Client: The target is the exodeoxyribonuclease 7 small subunit from Phoenicibacter congonensis.

Target sequence: MAEEKETKTFNELYASLEEVINKLEAGNLELEQSLNEYSKGVKIVAELQSKLDASEVMIKELAGEIDKDTDSGSSTISHS

Starting nanobody: EVQLVESGGGLVQAGGSLRLSCVASGINIDDDVLAWYRQPPGNERDWVATIGDYTIEYADSVKGRFTVSRDNAKNTLYLQMNSLEPEDTATYYCWDYLNPIWGQGTLVTVSS

A model of the two together, with the target as the first chain:
């Protein structure tokens, strides 16, 4: 069986962040509620940043493969 | 003072295993979004794995060989590294996205 934890997509996390921002901007939350929403928002931003870091690694891997394919007949230029 | 201290690195032969630890002090990492990064000699620091409420993800190069976990009672993040390859040689760093500081890292050297 695959892992049971559901990993949210970038778009799902972004929508959740917008929801948090809207609640905070409305200005009607009690202090404790505001702190809880802010904390939730900070965690969502952290998860979004992690997904960008993962995409950066994937892009580096694709760029390496594209360089190989493009150069397969003529050049050995590799990034390092 | 807020510190992240990595440990557990060393010299290991290819095919071997190591378990890295990252102990936090001055902060509570309970339910934080945490990650491992590595910096191979002469290269950039690259993302390796993340553990958070909505995410457990691994770089393709380590998927199936590395496992990230944490023990909130000990305020510690772990990276179990199995089937190590020479390409895994790097200084490994832990990272808390909610308290963005870098530690000194722990060096892992995998010999063939």
């Amino acid at each position: 069986m695959a892992e049971e934890k559901e990993t949210k997509t970038f778009n799902e996390l972004y929508a959740s962040l917008e929801e948090v921002i809207n609640k905070l901007e409305a200005g009607n939350l009690e202090l404790e509620q505001s702190l809880n929403e802010y904390s939730k928002g900070v965690k969502i931003v952290a998860e979004l940043q992690s997904k960008l870091d993962a995409s950066e690694v994937m892009i580096k891997e694709l760029a390496g493969e594209i360089d190989k394919d493009t150069d397969s007949g003529s050049s050995t230029i590799s990034h390092s | 003072e807020v510190q992240l201290v990595e440990s557990g690195g060393g010299l290991v032969q290819a095919g071997g295993s190591l378990r890295l630890s990252c102990v936090a002090s001055g902060i509570n990492i309970d339910d934080d979004v945490l990650a491992w990064y590595r910096q191979p000699p002469g290269n950039e620091r690259d993302w390796v794995a993340t553990i958070g409420d909505y995410t457990i993800e691994y770089a393709d190069s380590v998927k199936g060989r590395f496992t990230v976990s944490r023990d909130n009672a000990k305020n510690t993040l772990y990276l179990q590294m199995n089937s190590l390859e020479p390409e895994d040689t790097a200084t490994y760093y832990c990272w808390d996205y909610l308290n963005p500081i870098w530690g000194q890292g722990t060096l892992v050297t995998v010999s063939s």

Consultant: Every structure and binding verdict here comes from computation, not experiment.

Client: Numbering each chain sequentially, the first nanobody mutant has isoleucine in place of Thr55 in CDR2, plus isoleucine in place of Leu98 and arginine in place of Pro100 in CDR3. What happens?

Consultant: Thr55 hydrogen-bonds to target Glu47, Leu98 rests against target Val42 and Lys43, and Pro100 has no lasting contact. By the model, the mutant is far more likely to bind, and it becomes the baseline. Ile55 keeps a backbone bond to Glu47 and lies against it and target Thr7. Ile98 keeps leucine's partners, Arg100 finds none, and binder Asp53 gains a salt bridge to Lys43. Better packing may help, but no single mutation can take the credit.

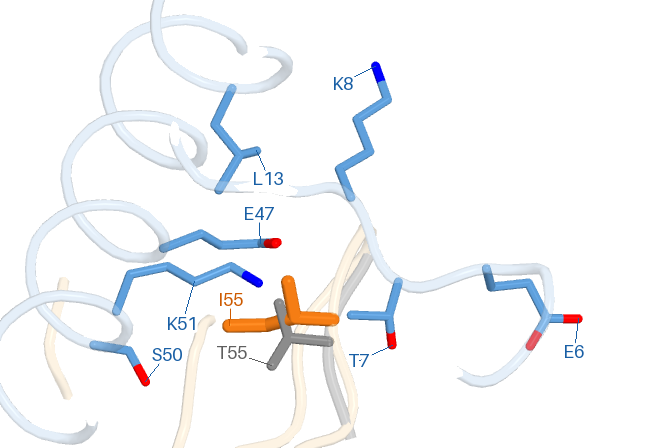
Isoleucine in place of Thr55 near target Thr7 and Glu47, with the old side chain gray, the new orange and target residues blue. The close-ups each come from a single predicted structure, whose polar contacts are dashed; the text follows the consensus of the predictions, so the two can differ.

Client: What about tyrosine in place of Thr50 in CDR2?

Consultant: Thr50 touches and hydrogen-bonds to target Ser50. The model makes this mutant far less likely to bind than the baseline. No reliable arrangement emerges, perhaps because the ring is too large for the space.

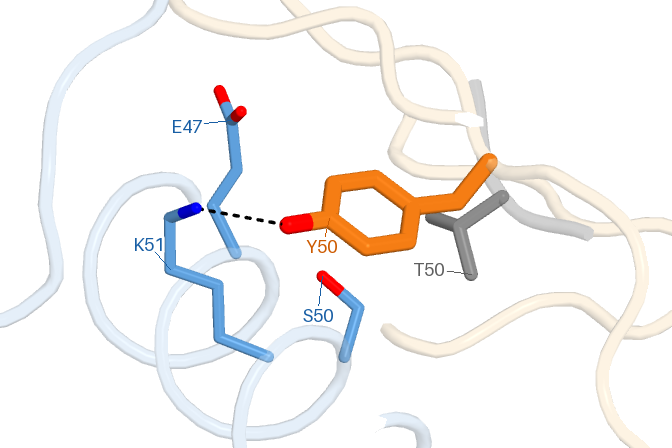
Tyrosine in place of Thr50, near target Glu47, Ser50 and Lys51.

Client: And tyrosine in place of both Asp53 and Ile55, with aspartate in place of Glu57, all in CDR2?

Consultant: Binder Asp53 pairs with target Lys43, Ile55 contacts target Thr7 and Glu47, and Glu57 pairs with target Lys51. Binding is predicted to be far less likely. The complex is too uncertain to read, and the three mutations cannot be separated here.

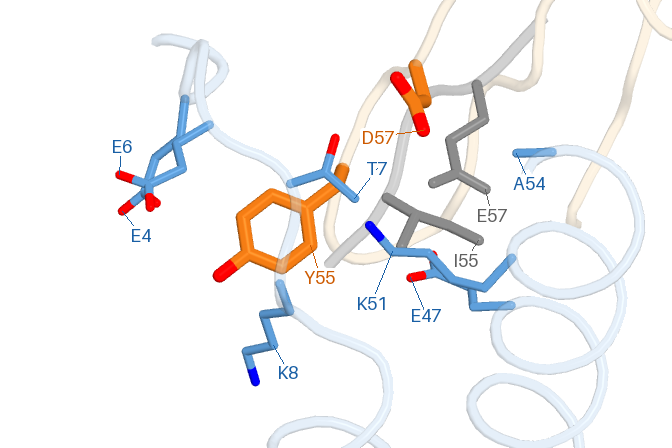
Tyrosine in place of Ile55 and aspartate in place of Glu57, near target Thr7, Glu47 and Lys51.

Client: Suppose the binder has lysine in place of Gly52, tryptophan in place of Asp53 and methionine in place of Ile98?

Consultant: Gly52, in CDR2, only grazes target Glu47, while the other two meet target Lys43. This mutant is far less likely to bind, by the model, and has no dependable placement. Lysine may crowd the space glycine leaves, though that mutation is not isolated.

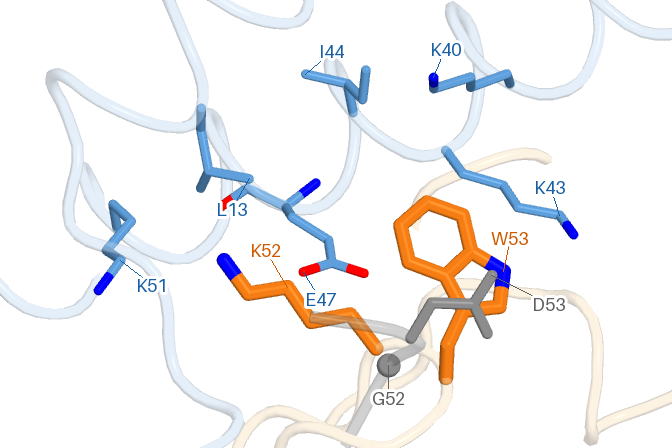
Lysine in place of Gly52 and tryptophan in place of binder Asp53, overlaid on the baseline pose near target Lys43 and Glu47.

Client: How does arginine in place of Ile55 fare?

Consultant: Ile55 sits against target Thr7 and Glu47. The prediction is that binding becomes far less likely. No trustworthy contacts emerge; a long, positive side chain may fit poorly despite the nearby acid.

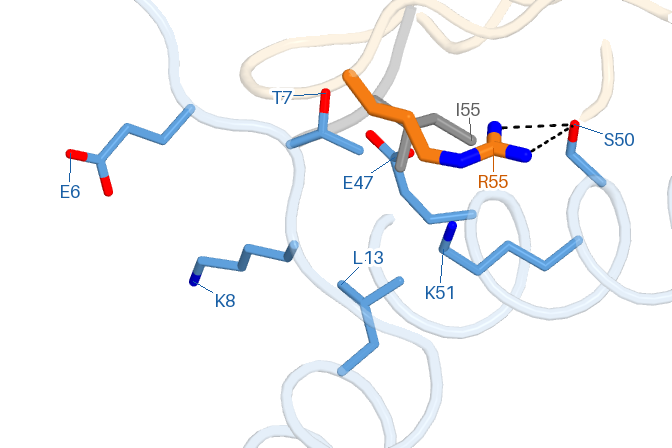
Arginine in place of Ile55, near target Lys8, Glu47 and Lys51.

Client: What does tryptophan in place of binder Asp53 do alone?

Consultant: The aspartate has a salt bridge to target Lys43 and a backbone bond to target Glu47. The model finds binding about as likely, so the baseline stays. Tryptophan keeps the backbone bond and leans on target Lys40 and Lys43, plausibly trading charge attraction for packing. That points to Lys52, Met98 or the combination for the earlier loss.

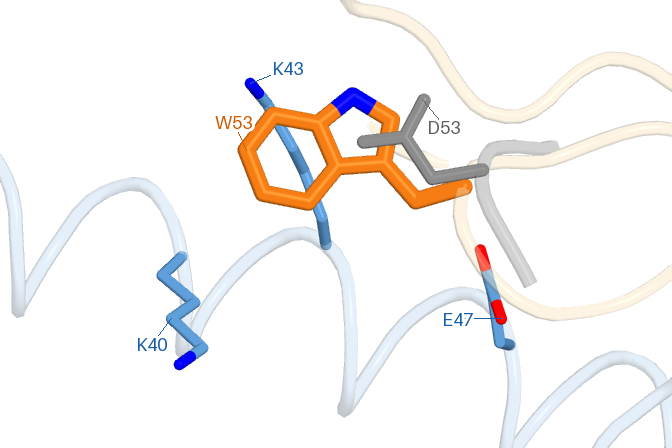
Tryptophan in place of binder Asp53, near target Lys40, Lys43 and Glu47.

Client: What about tryptophan in place of both Asp31 and Val33 in CDR1, with asparagine in place of Tyr97 in CDR3?

Consultant: Asp31 pairs with target Lys43, Val33 touches target Lys43, Ala46 and Glu47, and Tyr97 covers target Ala46, Gln49 and Ser50. By the model, this mutant is far less likely to bind. Its position is unresolved; added bulk and the lost tyrosine ring could each contribute.

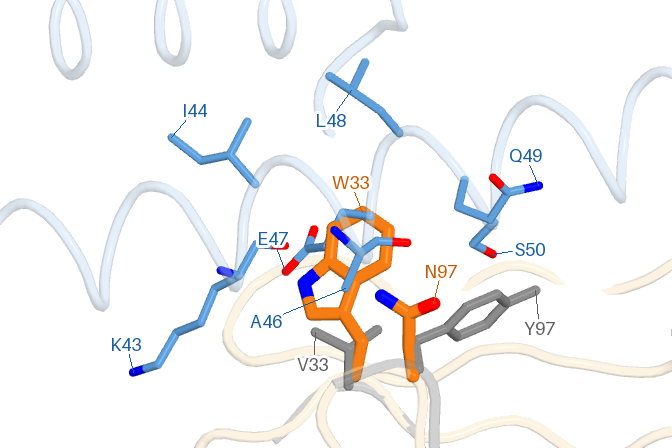
Tryptophan in place of Val33 and asparagine in place of Tyr97, overlaid on the baseline pose near target Ala46 and Ser50.

Client: And lysine in place of Ile55?

Consultant: Ile55 contacts target Thr7 and Glu47. The mutant comes out far less likely to bind in the model. Lys55 touches target Lys5 instead, and backbone bonds vanish from binder Tyr54 to target Lys8 and Glu47, and from binder Ile56 to Thr7. Together with arginine, this suggests that long, positive side chains here unseat CDR2.

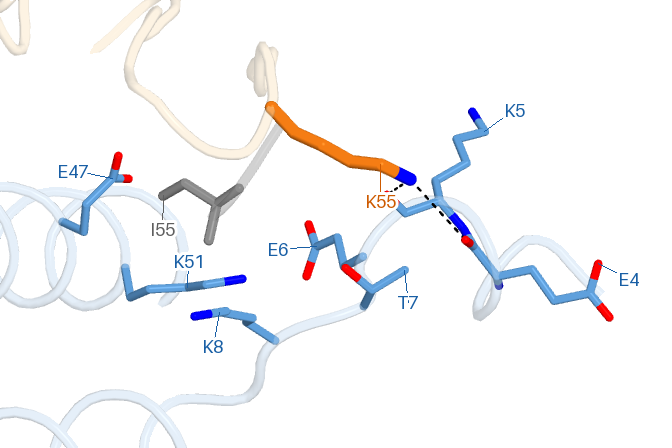
Lysine in place of Ile55, near target Lys5, Thr7 and Glu47.

Client: What follows from glutamate in place of Asp31?

Consultant: Asp31 forms a salt bridge with target Lys43. The predicted likelihood of binding is about unchanged, and aspartate stays. Glu31 only brushes Lys43, while binder Asp53 gains a backbone bond to target Lys5, and binder Trp95 and Trp102 meet target His79. These gains may offset the lost bridge.

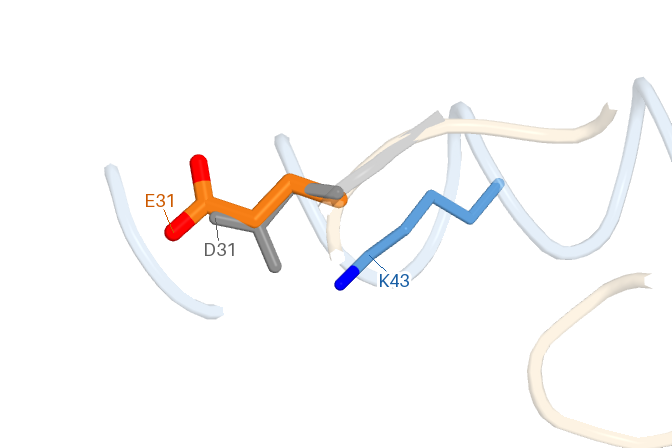
Glutamate in place of Asp31, near target Lys43.

Client: How about valine in place of Tyr97?

Consultant: Tyr97 spans target Ala46, Gln49 and Ser50 and hydrogen-bonds to target Asp53. With valine, binding is far less likely, by the model. No clear complex forms, presumably because valine supplies neither the broad ring nor the hydroxyl.

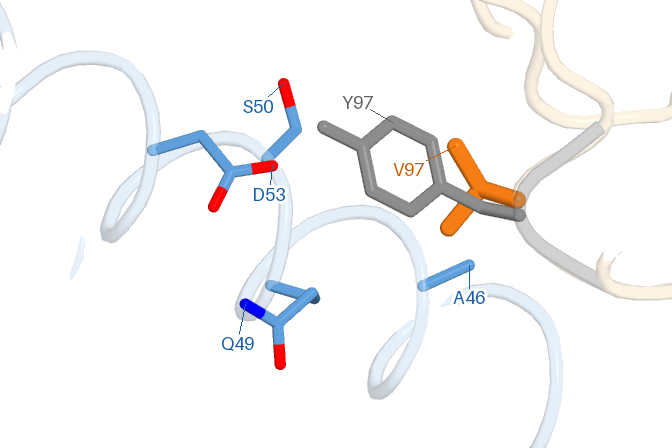
Valine in place of Tyr97, overlaid on the baseline pose near target Ala46, Gln49, Ser50 and Asp53.

Client: And phenylalanine in place of Tyr54 in CDR2?

Consultant: Tyr54 makes backbone bonds to target Lys8 and Glu47 and also touches target Leu13 and Ile44. The model rates the mutant about equally likely to bind, leaving the baseline unchanged. Phenylalanine preserves those contacts and adds target Lys40, so tyrosine's hydroxyl seems dispensable.

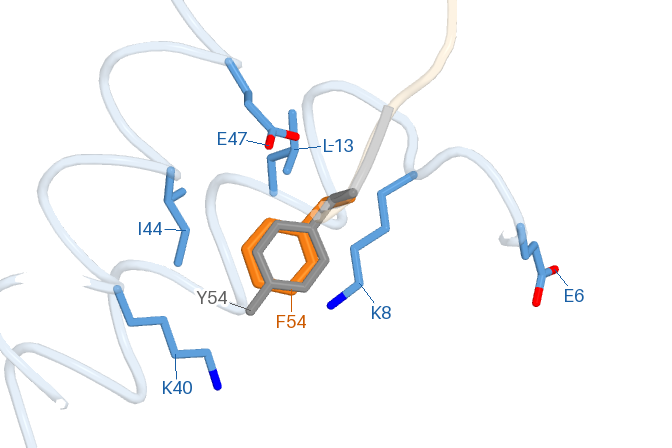
Phenylalanine in place of Tyr54, near target Lys8, Leu13 and Ile44.

Client: What happens with methionine in place of Thr50?

Consultant: Thr50 hydrogen-bonds to target Ser50. This mutant is predicted to be far less likely to bind. Like the tyrosine version, it cannot be placed reliably, suggesting that this spot needs a small, polar side chain.

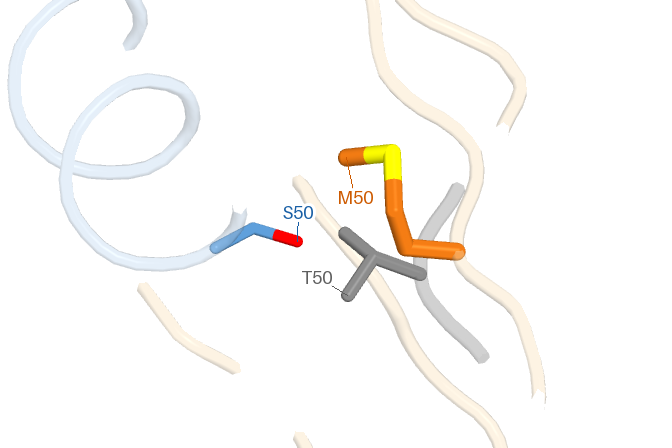
Methionine in place of Thr50, near target Ser50.

Client: What about glutamine in place of Glu57?

Consultant: Glu57 touches target Thr7 and forms a salt bridge with target Lys51. Binding is less likely, by the model. Glutamine still touches Lys51 but loses the bridge and the Thr7 contact. Since its size is similar, the missing charge probably matters.

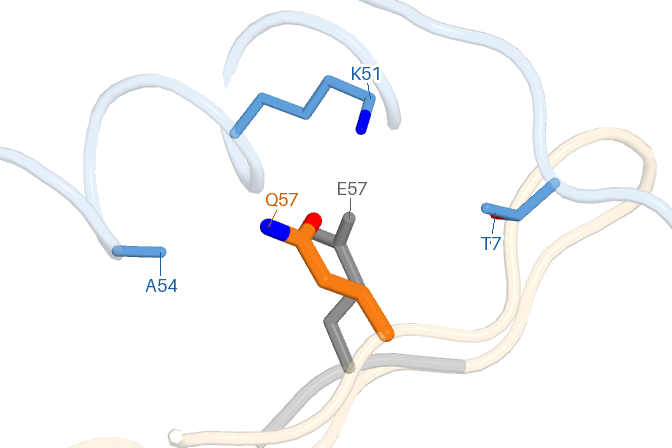
Glutamine in place of Glu57, near target Thr7 and Lys51.

Client: And serine in place of Tyr54?

Consultant: Tyr54 lies against target Lys8, Leu13, Ile44 and Glu47. The model finds this mutant more likely to bind, making it the baseline. Serine gives up Leu13 and Ile44, keeps both backbone bonds and adds a hydrogen bond to Glu47, while binder Ile55 loses its backbone bond there. Apparently the backbone matters more than the ring at position 54, and a small hydroxyl side chain suits the neighboring acid.

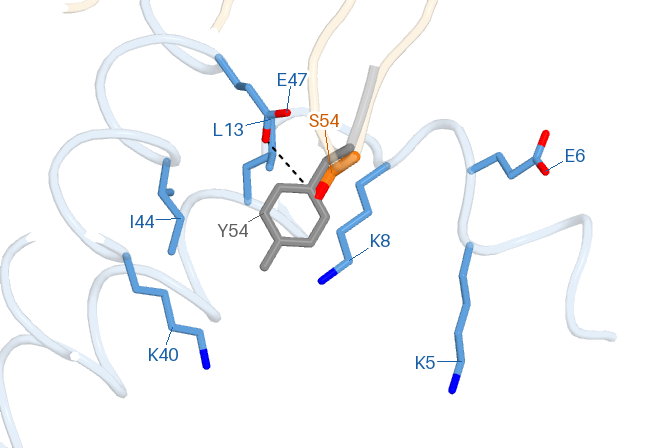
Serine in place of Tyr54, near target Lys8, Leu13 and Glu47.

Client: How does aspartate in place of Glu57 fare alone?

Consultant: Glu57 contacts target Thr7 and pairs with target Lys51. This mutant is more likely to bind, by the model, and becomes the baseline. Asp57 keeps the salt bridge and hydrogen-bonds to Thr7, while binder Ile55 reaches target Leu13. The shorter acid may seat the loop better. It also appears in an unfavorable triple mutant above, so a combination can conceal a useful mutation, although the baseline differs too.

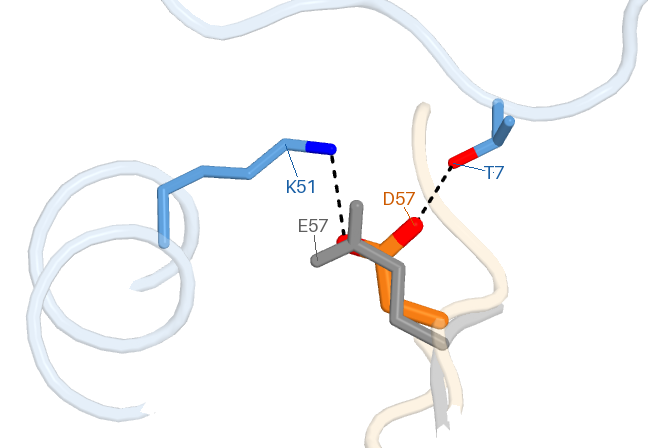
Aspartate in place of Glu57, near target Thr7 and Lys51.

Client: What about glutamine in place of Asp57?

Consultant: Asp57 bonds to target Thr7 and Lys51. The model makes binding far less likely. Glutamine merely rests against Lys51, and binder Ile55 shifts from target Leu13 to Thr7. Both glutamine mutants point to a need for negative charge here.

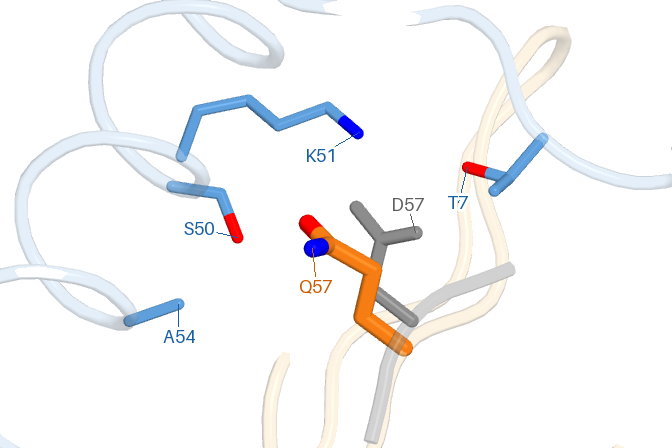
Glutamine in place of Asp57, near target Thr7 and Lys51.

Client: And glutamate in place of Asp32 in CDR1?

Consultant: Asp32 has no persistent target partner. Binding is predicted to be about as likely, so the baseline stands. Glu32 finds no partner either, which probably explains the indifference.

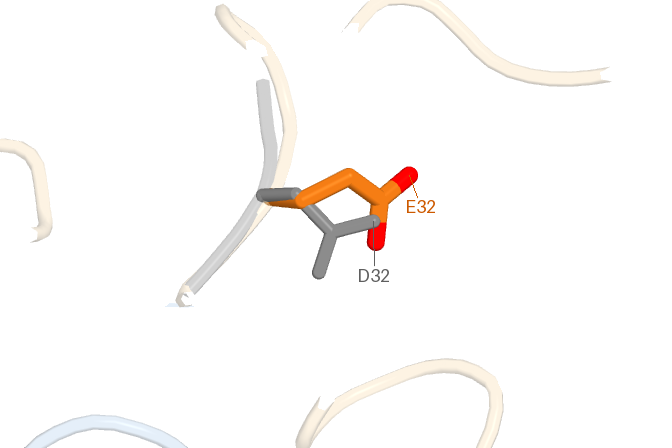
Glutamate in place of Asp32, with no target residue close enough to draw.

Client: Which design is best overall?

Consultant: It is this one: EVQLVESGGGLVQAGGSLRLSCVASGINIDDDVLAWYRQPPGNERDWVATIGDSIIDYADSVKGRFTVSRDNAKNTLYLQMNSLEPEDTATYYCWDYINRIWGQGTLVTVSS

It carries Ser54, Ile55, Asp57, Ile98 and Arg100. By the model, it is far more likely to bind than the starting nanobody, with moderate confidence in the interface.

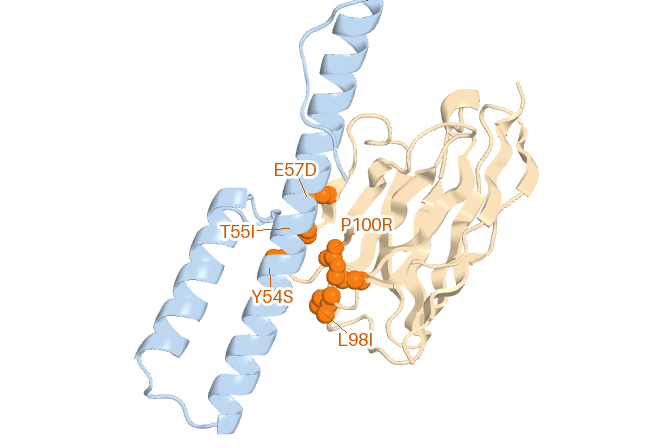
The whole final complex, with the target pale blue, the binder pale orange and mutated side chains as orange spheres.

Client: What does this target want from a binder?

Consultant: The predictions favor a compact CDR2 joining the target's Thr7 and Lys8 loop to the helix around its Glu47. That means small, polar Thr50 against target Ser50, Ser54 with its backbone bonds, nonpolar Ile55 by target Leu13, and a short acid at 57 for target Lys51.

Along the helix, they favor Tyr97's ring and hydroxyl. Binder Val33 and Ile98 add nonpolar contact, while binder Asp31 and Asp53 pair with target Lys43 but tolerate some change. Framework Tyr37, Trp47 and Glu44 meet target Asp53, Val57 and Lys60 respectively, though no mutant tests them.

The predictions argue against bulk at binder position 50, positive charge at 55, a neutral amide at 57 and losing the tyrosine at 97.